# Residue Changes in a Nanobody Against an Acrasis kona Stress-Response A/B Barrel Protein

The target is the stress-response A/B barrel domain-containing protein from Acrasis kona, possibly a single domain of it: MKFVLYLLLLCAAALCVERGQLQHIVLFKYKETTTQDQKFKMMKGLVNLKDRCTKPDGKKYILAASAGLQNSGEKFDKGLEQGFVLTFSNSYDRDYFVGLNKTAPYDRVHQDYIKEVSQLVSDVLVFDFNVLLN

The starting binder is a nanobody, and residues in both chains are numbered sequentially as shown: QVQLQESGGGLVQPGGSLRLSCAASGSISRLLELGWYRQAPGKQREQVATIFLRVATNYADSVKGRFTISRDNAKNTVYLQMNSLKPEDTAVYYCNARPSLVYSSGGDSWGQGTQVTVSS

Co-folded model of the target and the binder:
């Protein structure tokens, strides 16, 4: 009885994003001059922000980060090459990460990453949503 | 397709200040990158300052700490505040806009330029 309940709790935690969490989706298209090594560096760099980014109190706040290459054959990719999903607890943590409001605290580690990627990409798509169904 | 018009150039003494404005014919809120470039006589056009994804600014090393790029989405205007001007800042300054995938219609948009002359 207790083993089955413990296993069910582990499976539920492993499978699901929780309702109310924020999914931050980013897709990159690179310039023709950007090398494969540069593309890989940017892919690793964004995922590594999960471990590098902290709030002012030193605590990490990115709950999950994953990345991959576009491989759909449906031809609706719009030429975007790399995809990322970052998970935040709430919109305040996402706003701190993004740093649109420079008069509020924001994540300088992410800002330095974005400055670097700005020299390499030809387009970006960003799509955010709070998890309503799971 | 966005049309861009620069203004605010002129003659100024070394150490002086100017503020350039770039008025856009349409919304700038969804443009991937906005920026200022300059071209001195006999030289290639060079990047001065850019705003990427509305959040990340980049500056040429020669202007860091002296120039500030900003934007006003409500007025569809990009600004370049130029302080502590030097003779080597003399150039024609161009505004540039790069669209995203959704709004691309043939690449970047450029203004016609505004002359900045720094002379004692």
């Amino acid at each position: 009885m207790k083993f089955v309940l413990y296993l069910l709790l582990l499976c539920a935690a492993a499978l699901c994003v929780e309702r109310g969490q924020l999914q931050h989706i980013v897709l990159f298209k690179y310039k023709e001059t950007t090398t494969q090594d540069q593309k890989f560096k940017m892919m690793k760099g964004l995922v590594n922000l999960k471990d590098r980014c902290t709030k002012p109190d030193g605590k990490k706040y990115i709950l999950a980060a994953s990345a991959g290459l576009q491989n759909s054959g449906e031809k609706f990719d719009k030429g975007l090459e790399q995809g990322f999903v970052l998970t935040f607890s709430n919109s305040y943590d996402r706003d701190y990460f993004v740093g649109l409001n420079k008069t509020a605290p924001y994540d300088r580690v992410h800002q330095d990453y974005i400055k670097e990627v700005s020299q390499l990409v030809s387009d970006v798509l960003v799509f955010d949503f709070n998890v309503l169904l799971n | 397709q966005v049309q861009l018009q620069e203004s605010g150039g002129g003659l100024v003494q070394p150490g002086g200040s100017l503020r350039l404005s770039c008025a856009a014919s349409g919304s700038i809120s969804r443009l991937l990158e906005l920026g200022w470039y300059r071209q001195a006589p006999g030289k290639q056009r060079e990047q001065v300052a850019t705003i990427f994804l509305r959040v990340a600014t980049n500056y040429a090393d020669s202007v860091k700490g002296r120039f500030t790029i900003s934007r006003d989405n409500a007025k569809n205007t990009v600004y370049l505040q130029m302080n502590s001007l030097k003779p080597e800042d003399t150039a024609v300054y161009y505004c540039n806009a790069r669209p995203s995938l959704v709004y691309s219609s043939g690449g970047d948009s450029w203004g016609q330029g505004t002359q900045v002359t720094v002379s004692s």

Everything below, structures and outcomes alike, was computed; none of it was measured in an assay.

1. The predicted effect of asparagine in place of Arg98 on binding was negative. Arg98 sits in the binder's CDR3, where its positive charge lay close to the target's Lys31, also positive. Asparagine is neutral, so the replacement removed that clash of like charges, yet the candidate still ranked lower. The model gave no reliable placement for the new side chain, and the known contacts do not explain the loss. The starting design remained the current lead.

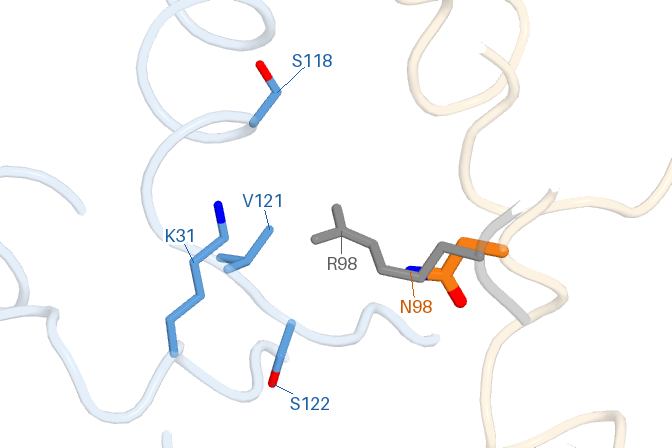
Asparagine in place of Arg98, with target residues Lys31, Ser118, Val121 and Ser122; the old side chain is gray, the new one orange and the target blue. These views use one predicted model apiece and draw its polar contacts as dashes; the text counts only contacts that most of the models share.

2. Relative to the current lead, tryptophan in place of Phe52 was predicted to make the interaction with the target much weaker. Phe52, in CDR2, packed against the target's Ile114, Val117, Ser118 and Val121, a mostly greasy patch formed by a helix and the loop after it. Tryptophan is also aromatic and greasy, but it is larger. A likely reason is that the space filled by phenylalanine could not take the extra bulk, though the variant's own contacts could not be modelled with confidence. Phe52 was kept.

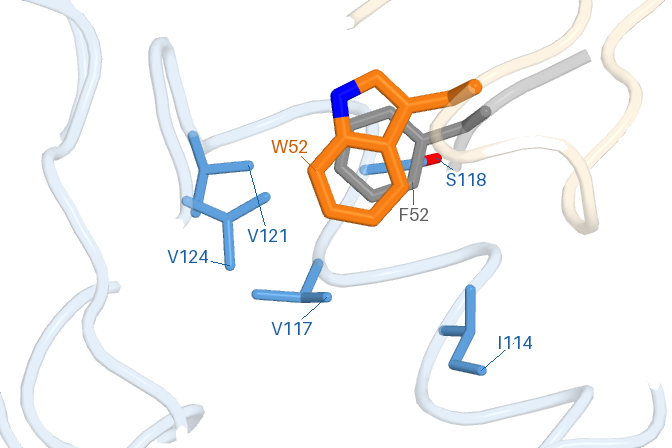
Tryptophan in place of Phe52, near target residues Ile114, Val117, Ser118, Val121 and Val124.

3. Consider arginine in place of Leu32. Relative to the current lead, the affinity of this candidate for the target was predicted to be far lower. Leu32, in CDR1, packed against Asp123 and Val124 on a strand of the target. Arginine's positive charge might have been expected to suit the negative Asp123, but it also replaced a greasy side chain beside Val124. Losing that greasy contact probably cost more than any attraction returned. No dependable arrangement was found for the arginine, so this remains an inference, and the lead did not change.

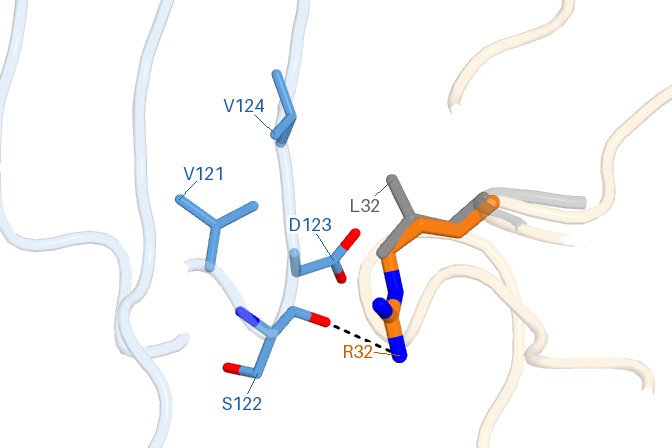
Arginine in place of Leu32, near target residues Val121, Ser122, Asp123 and Val124.

4. Against the target, the candidate with glycine in place of Arg30, phenylalanine in place of Leu31 and isoleucine in place of Leu34 was predicted to perform about on par with the current lead. All three positions are in CDR1, and none had a lasting contact with the target before or after the replacements. That fits the flat result. Elsewhere, the binder's Ala56 lost its packing against the target's Lys115, with no visible penalty in the ranking. Because the three replacements were made together, small opposing effects cannot be excluded. None was carried forward.

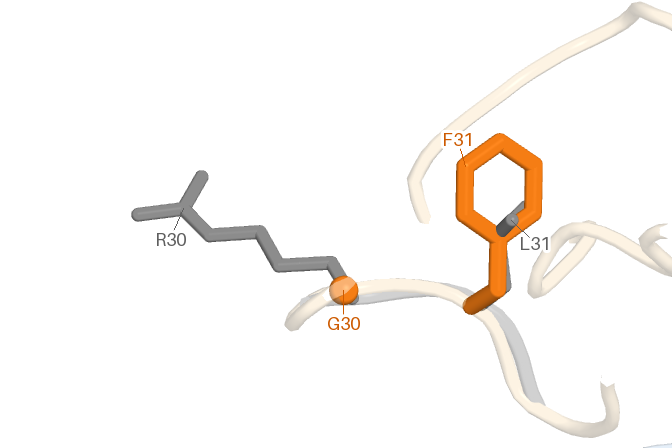
Glycine in place of Arg30 and phenylalanine in place of Leu31, with no target residue close enough to be drawn.

5. The predicted effect of methionine in place of Ala56 on binding was negative. Ala56 is a small CDR2 residue that packed against Ile114 and Lys115 on a target helix. Methionine is greasy too, but much longer. Its extra length probably did not fit where alanine sat close to the helix. The model was unsure where the methionine would go, so the crowding is inferred rather than seen. Alanine stayed in the lead.

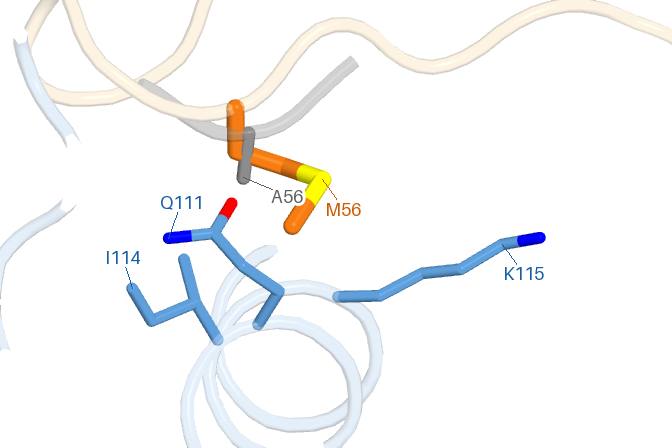
Methionine in place of Ala56, near target residues Gln111, Ile114 and Lys115.

6. Relative to the current lead, proline in place of Arg54 was predicted to make the interaction with the target much weaker. Arg54, in CDR2, made only slight contact with the target's Leu100, so the loss of its side chain seems too small a change to account for such a large drop. Proline also restricts the backbone, and a likely explanation is that it disturbed the shape of the loop that holds Phe52 and its neighbors. No trustworthy model of the variant's contacts was available to test this. The lead was unchanged.

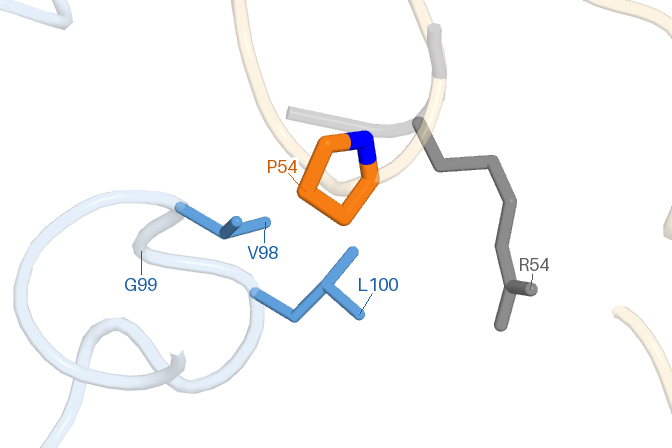
Proline in place of Arg54, laid onto the earlier design's modelled position, near target residues Val98, Gly99 and Leu100.

7. Consider leucine in place of Val102. Relative to the current lead, the affinity of this candidate for the target was predicted to be higher. Val102, in CDR3, had no steady contact with the target. The slightly longer leucine packed against Lys78, Asp123 and Leu125, and its backbone formed a hydrogen bond to Asp123. The added greasy reach probably helped, and it seems to have outweighed two losses: Leu32 no longer packed against Asp123, nor Ala56 against Lys115. This candidate became the current lead, with Leu102 carried forward.

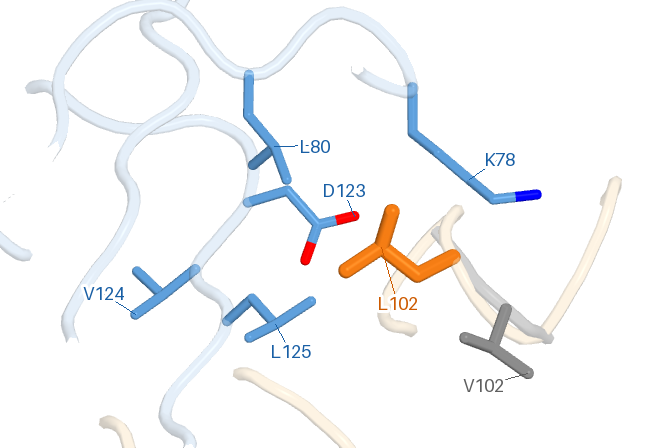
Leucine in place of Val102, near target residues Lys78, Leu80, Asp123, Val124 and Leu125.

8. Against the target, the candidate with tyrosine in place of Leu32 was predicted to perform far worse than the current lead. In that lead, Leu32 of CDR1 packed against the target's Val124. Tyrosine is bulkier, aromatic and carries a polar hydroxyl group. Its size and shape probably suited this spot less well than leucine's compact, greasy side chain, although the model could not settle the tyrosine's position. Leu32 was retained.

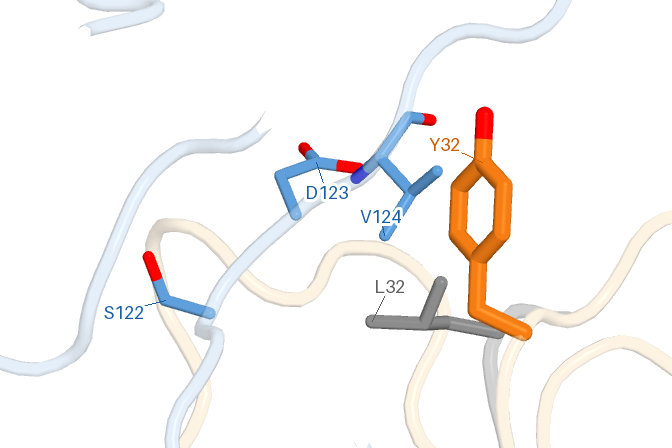
Tyrosine in place of Leu32, laid onto the earlier design's modelled position, near target residues Ser122, Asp123 and Val124.

9. The predicted effect of lysine in place of Leu101 on binding was positive. This CDR3 residue held the target's Asp123 through a backbone hydrogen bond, and that bond was present both before and after the replacement. The side chain, however, went from greasy to positively charged. A positive charge near the negative Asp123 may have helped, though no direct contact between the two side chains was modelled. The neighboring Arg98 also gained a hydrogen bond from its side chain to the backbone of the target's Ser122. The candidate became the current lead, now carrying Lys101 and Leu102.

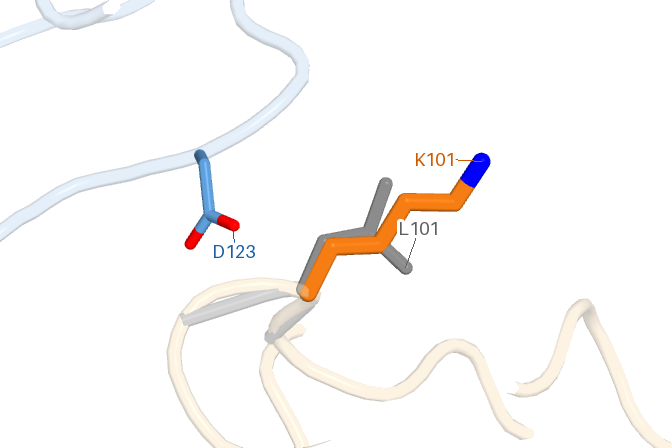
Lysine in place of Leu101, near target residue Asp123.

10. Relative to the current lead, the combination of tyrosine in place of Glu33, glutamate in place of Thr57 and aspartate in place of Leu102 was predicted to make the interaction with the target much weaker. Glu33 in CDR1 and Thr57 in CDR2 had only grazed the target's Ser118 and Lys115. Leu102 in CDR3 had done far more, packing against Lys78, Asp123 and Leu125 and bonding to Asp123 through its backbone. Aspartate would give up the greasy packing and place a negative charge near the negative Asp123, a plausible source of harm. Even so, the three replacements came together, their new contacts were not resolved, and the blame cannot be divided. All three were dropped.

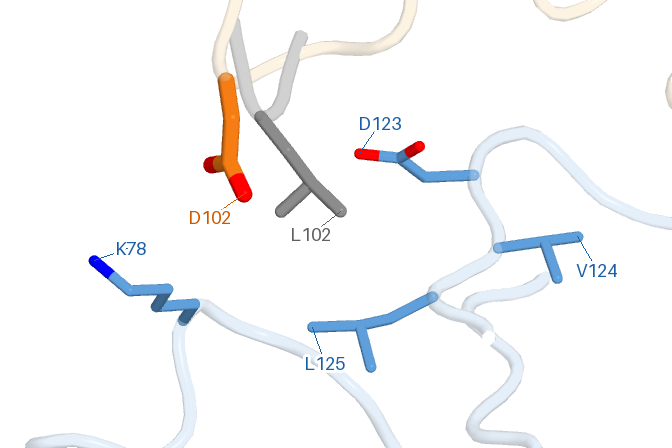
Aspartate in place of Leu102, near target residues Lys78, Asp123, Val124 and Leu125.

11. Consider alanine in place of Thr57. Relative to the current lead, the affinity of this candidate for the target was predicted to be neither clearly raised nor lowered. Thr57, in CDR2, had a marginal contact with the target's Lys115, and alanine kept the same marginal contact. The hydroxyl group lost with threonine therefore appears to have mattered little here. The lead kept its threonine.

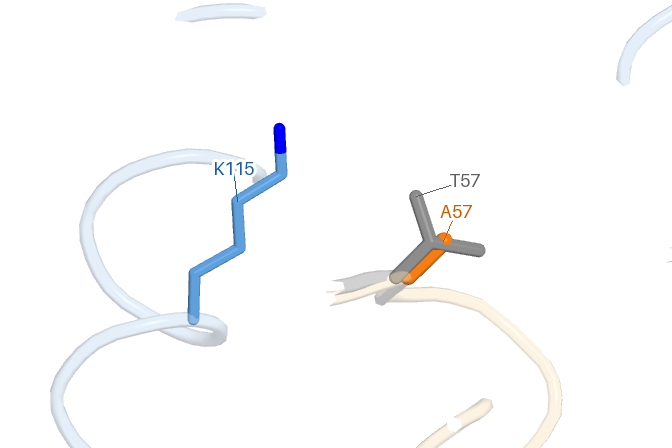
Alanine in place of Thr57, near target residue Lys115.

12. Against the target, the candidate with valine in place of Leu32 was predicted to perform worse than the current lead. Leu32, in CDR1, packed against Val124, whereas valine packed against the adjacent Asp123 instead. Valine is greasy but shorter, and probably filled the space beside Val124 less completely. Two other contacts shifted as well: the binder's Val55 gained packing against the target's Ile114, while Arg98 lost its hydrogen bond to the backbone of Ser122. The lead kept Leu32.

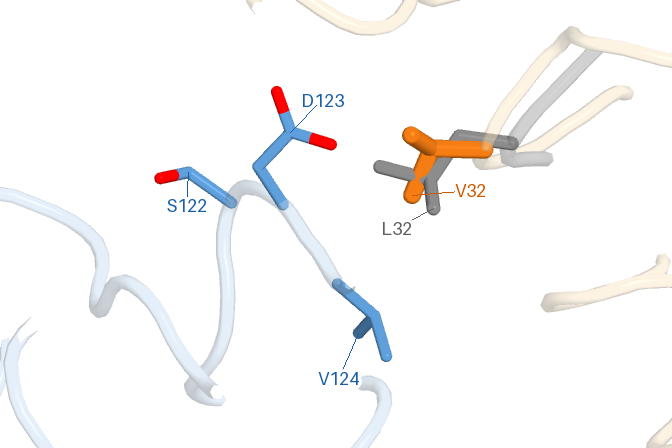
Valine in place of Leu32, near target residues Ser122, Asp123 and Val124.

13. The predicted effect of glutamate in place of Ser29, isoleucine in place of Val55 and aspartate in place of Tyr103 on binding, taken together, was positive. Ser29 in CDR1 and Tyr103 in CDR3 had no steady contact with the target, and neither did their replacements. Position 55, in CDR2, changed visibly. Valine had packed against Leu100, while the larger isoleucine packed against Val98, Leu100 and Ile114 and kept the backbone hydrogen bond to Lys102. Leu32 also regained Asp123, and Phe52 lost Val121. The extra greasy contact at position 55 is the clearest candidate for the gain, but no variant separated the three replacements. All three were carried forward in the new current lead.

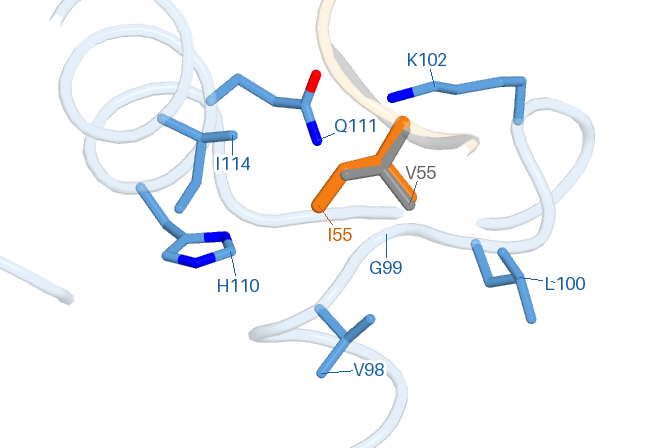
Isoleucine in place of Val55, near target residues Val98, Gly99, Leu100, Lys102, His110, Gln111 and Ile114.

14. Relative to the current lead, glutamine in place of Arg54 was predicted to make the interaction with the target neither noticeably stronger nor weaker. Arg54, in CDR2, packed against the target's Leu100, and the neutral glutamine did the same. The positive charge therefore seems unimportant at this position. Nearby, Phe52 gained Val121 and Ile55 lost Val98, changes that may have offset each other. Arg54 remained in the lead.

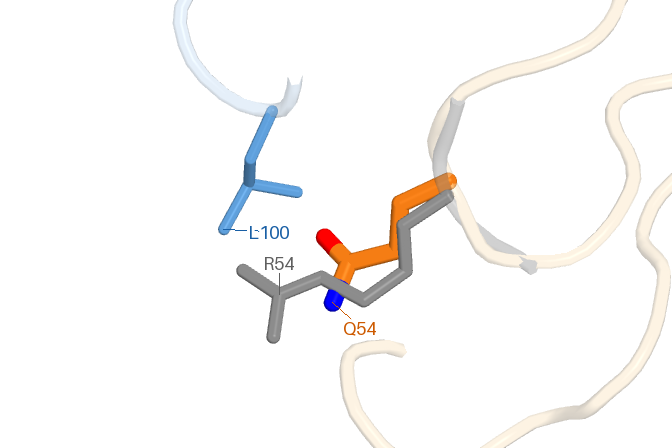
Glutamine in place of Arg54, near target residue Leu100.

15. Consider glycine in place of Phe52. Relative to the current lead, the affinity of this candidate for the target was predicted to be far lower. In CDR2, Phe52 packed against Ile114, Val117 and Ser118 on the target helix. Glycine has no side chain to fill that space, so the loss of greasy contact is the likely reason. The variant's own arrangement could not be modelled reliably. Phe52 stayed.

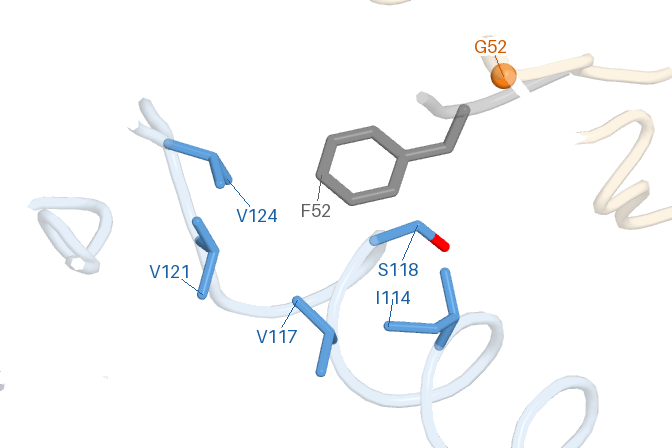
Glycine in place of Phe52, laid onto the earlier design's modelled position, near target residues Ile114, Val117, Ser118, Val121 and Val124.

16. Against the target, the candidate with lysine in place of Ala56 was predicted to perform worse than the current lead. Ala56, in CDR2, packed against Ile114 and Lys115. Lysine kept both contacts and added Gln111, so more contact did not bring a better ranking. A probable reason is that the long, positive side chain was poorly suited to a spot beside the target's own positive Lys115. Other changes accompanied it: the binder's Lys64 came close to Lys115 and Arg98 to Lys31, both pairs of like charges, and Arg98 lost its bond to Ser122. Phe52 exchanged Val117 for Val121. The lead kept Ala56.

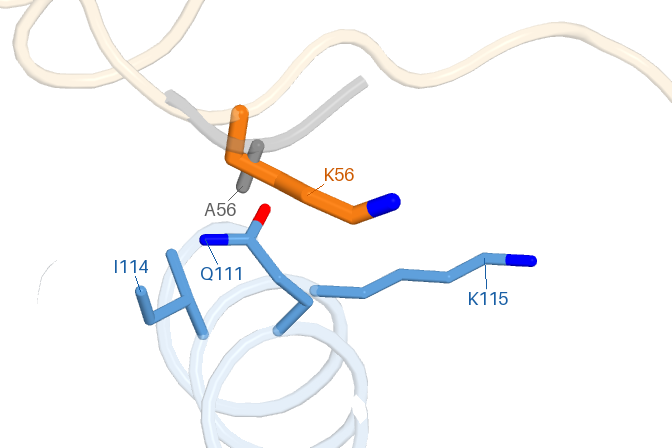
Lysine in place of Ala56, near target residues Gln111, Ile114 and Lys115.

17. The predicted effect of threonine in place of Ser104 on binding was roughly neutral. Ser104 lies in CDR3 but had no steady contact with the target, and threonine, which adds only a methyl group, made none either. A small change away from the interface would be expected to matter little. Serine was kept.

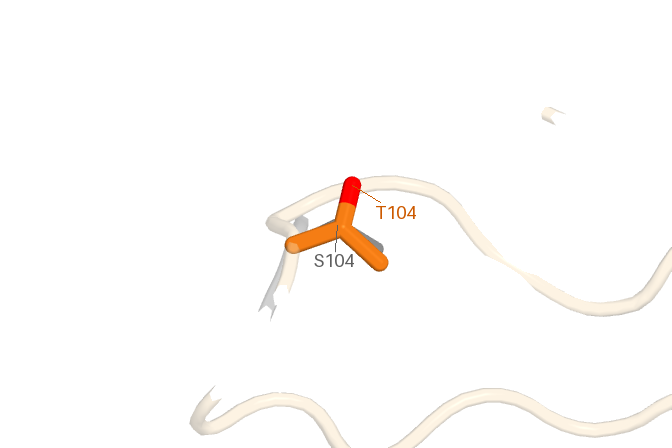
Threonine in place of Ser104, with no target residue close enough to be drawn.

The overall best design was the lead set in the thirteenth trial, carrying Glu29, Ile55, Lys101, Leu102 and Asp103. It was predicted to bind far more strongly than the starting nanobody, with moderate confidence in its modelled interface: QVQLQESGGGLVQPGGSLRLSCAASGSIERLLELGWYRQAPGKQREQVATIFLRIATNYADSVKGRFTISRDNAKNTVYLQMNSLKPEDTAVYYCNARPSKLDSSGGDSWGQGTQVTVSS

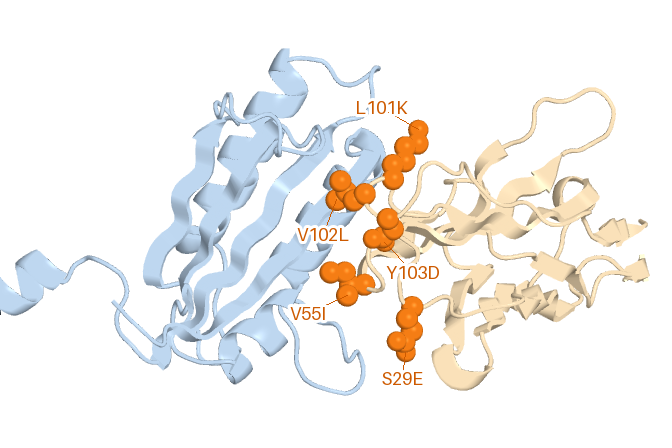
The whole final complex, with the target in pale blue, the binder in pale orange and the side chains that differ from the start shown as orange spheres.

What this target wants from a binder, as far as the predictions go, is a greasy surface of closely matched sizes, with polar contacts at its edges. Position 52 favors phenylalanine against Ile114, Val117 and Ser118; both the larger tryptophan and the empty glycine were predicted to be far worse. Position 32 favors leucine beside Asp123 and Val124, since arginine, tyrosine and valine all ranked lower. Position 56 favors a small residue against Ile114 and Lys115, and the longer methionine and lysine should be avoided there.

Position 102 favors leucine, which reaches Lys78, Leu80, Asp123 and Leu125. Aspartate there looks unwise, though it was tried only alongside other replacements. Isoleucine at position 55 is a promising fit for Val98, Leu100 and Ile114, with the same doubt about shared credit. At position 101, lysine was favored over leucine near the negative Asp123, while the backbone bond stayed in place. Arginine was favored over asparagine at position 98, where it can bond to the backbone of Ser122 in the final model.

Position 54 tolerated glutamine but not proline, which suggests that the loop's shape matters more than the charge. Position 57 tolerated alanine, and position 104 tolerated threonine. The predictions therefore favor keeping the greasy core intact, extending it by small steps, and avoiding added bulk or positive charge beside Lys115.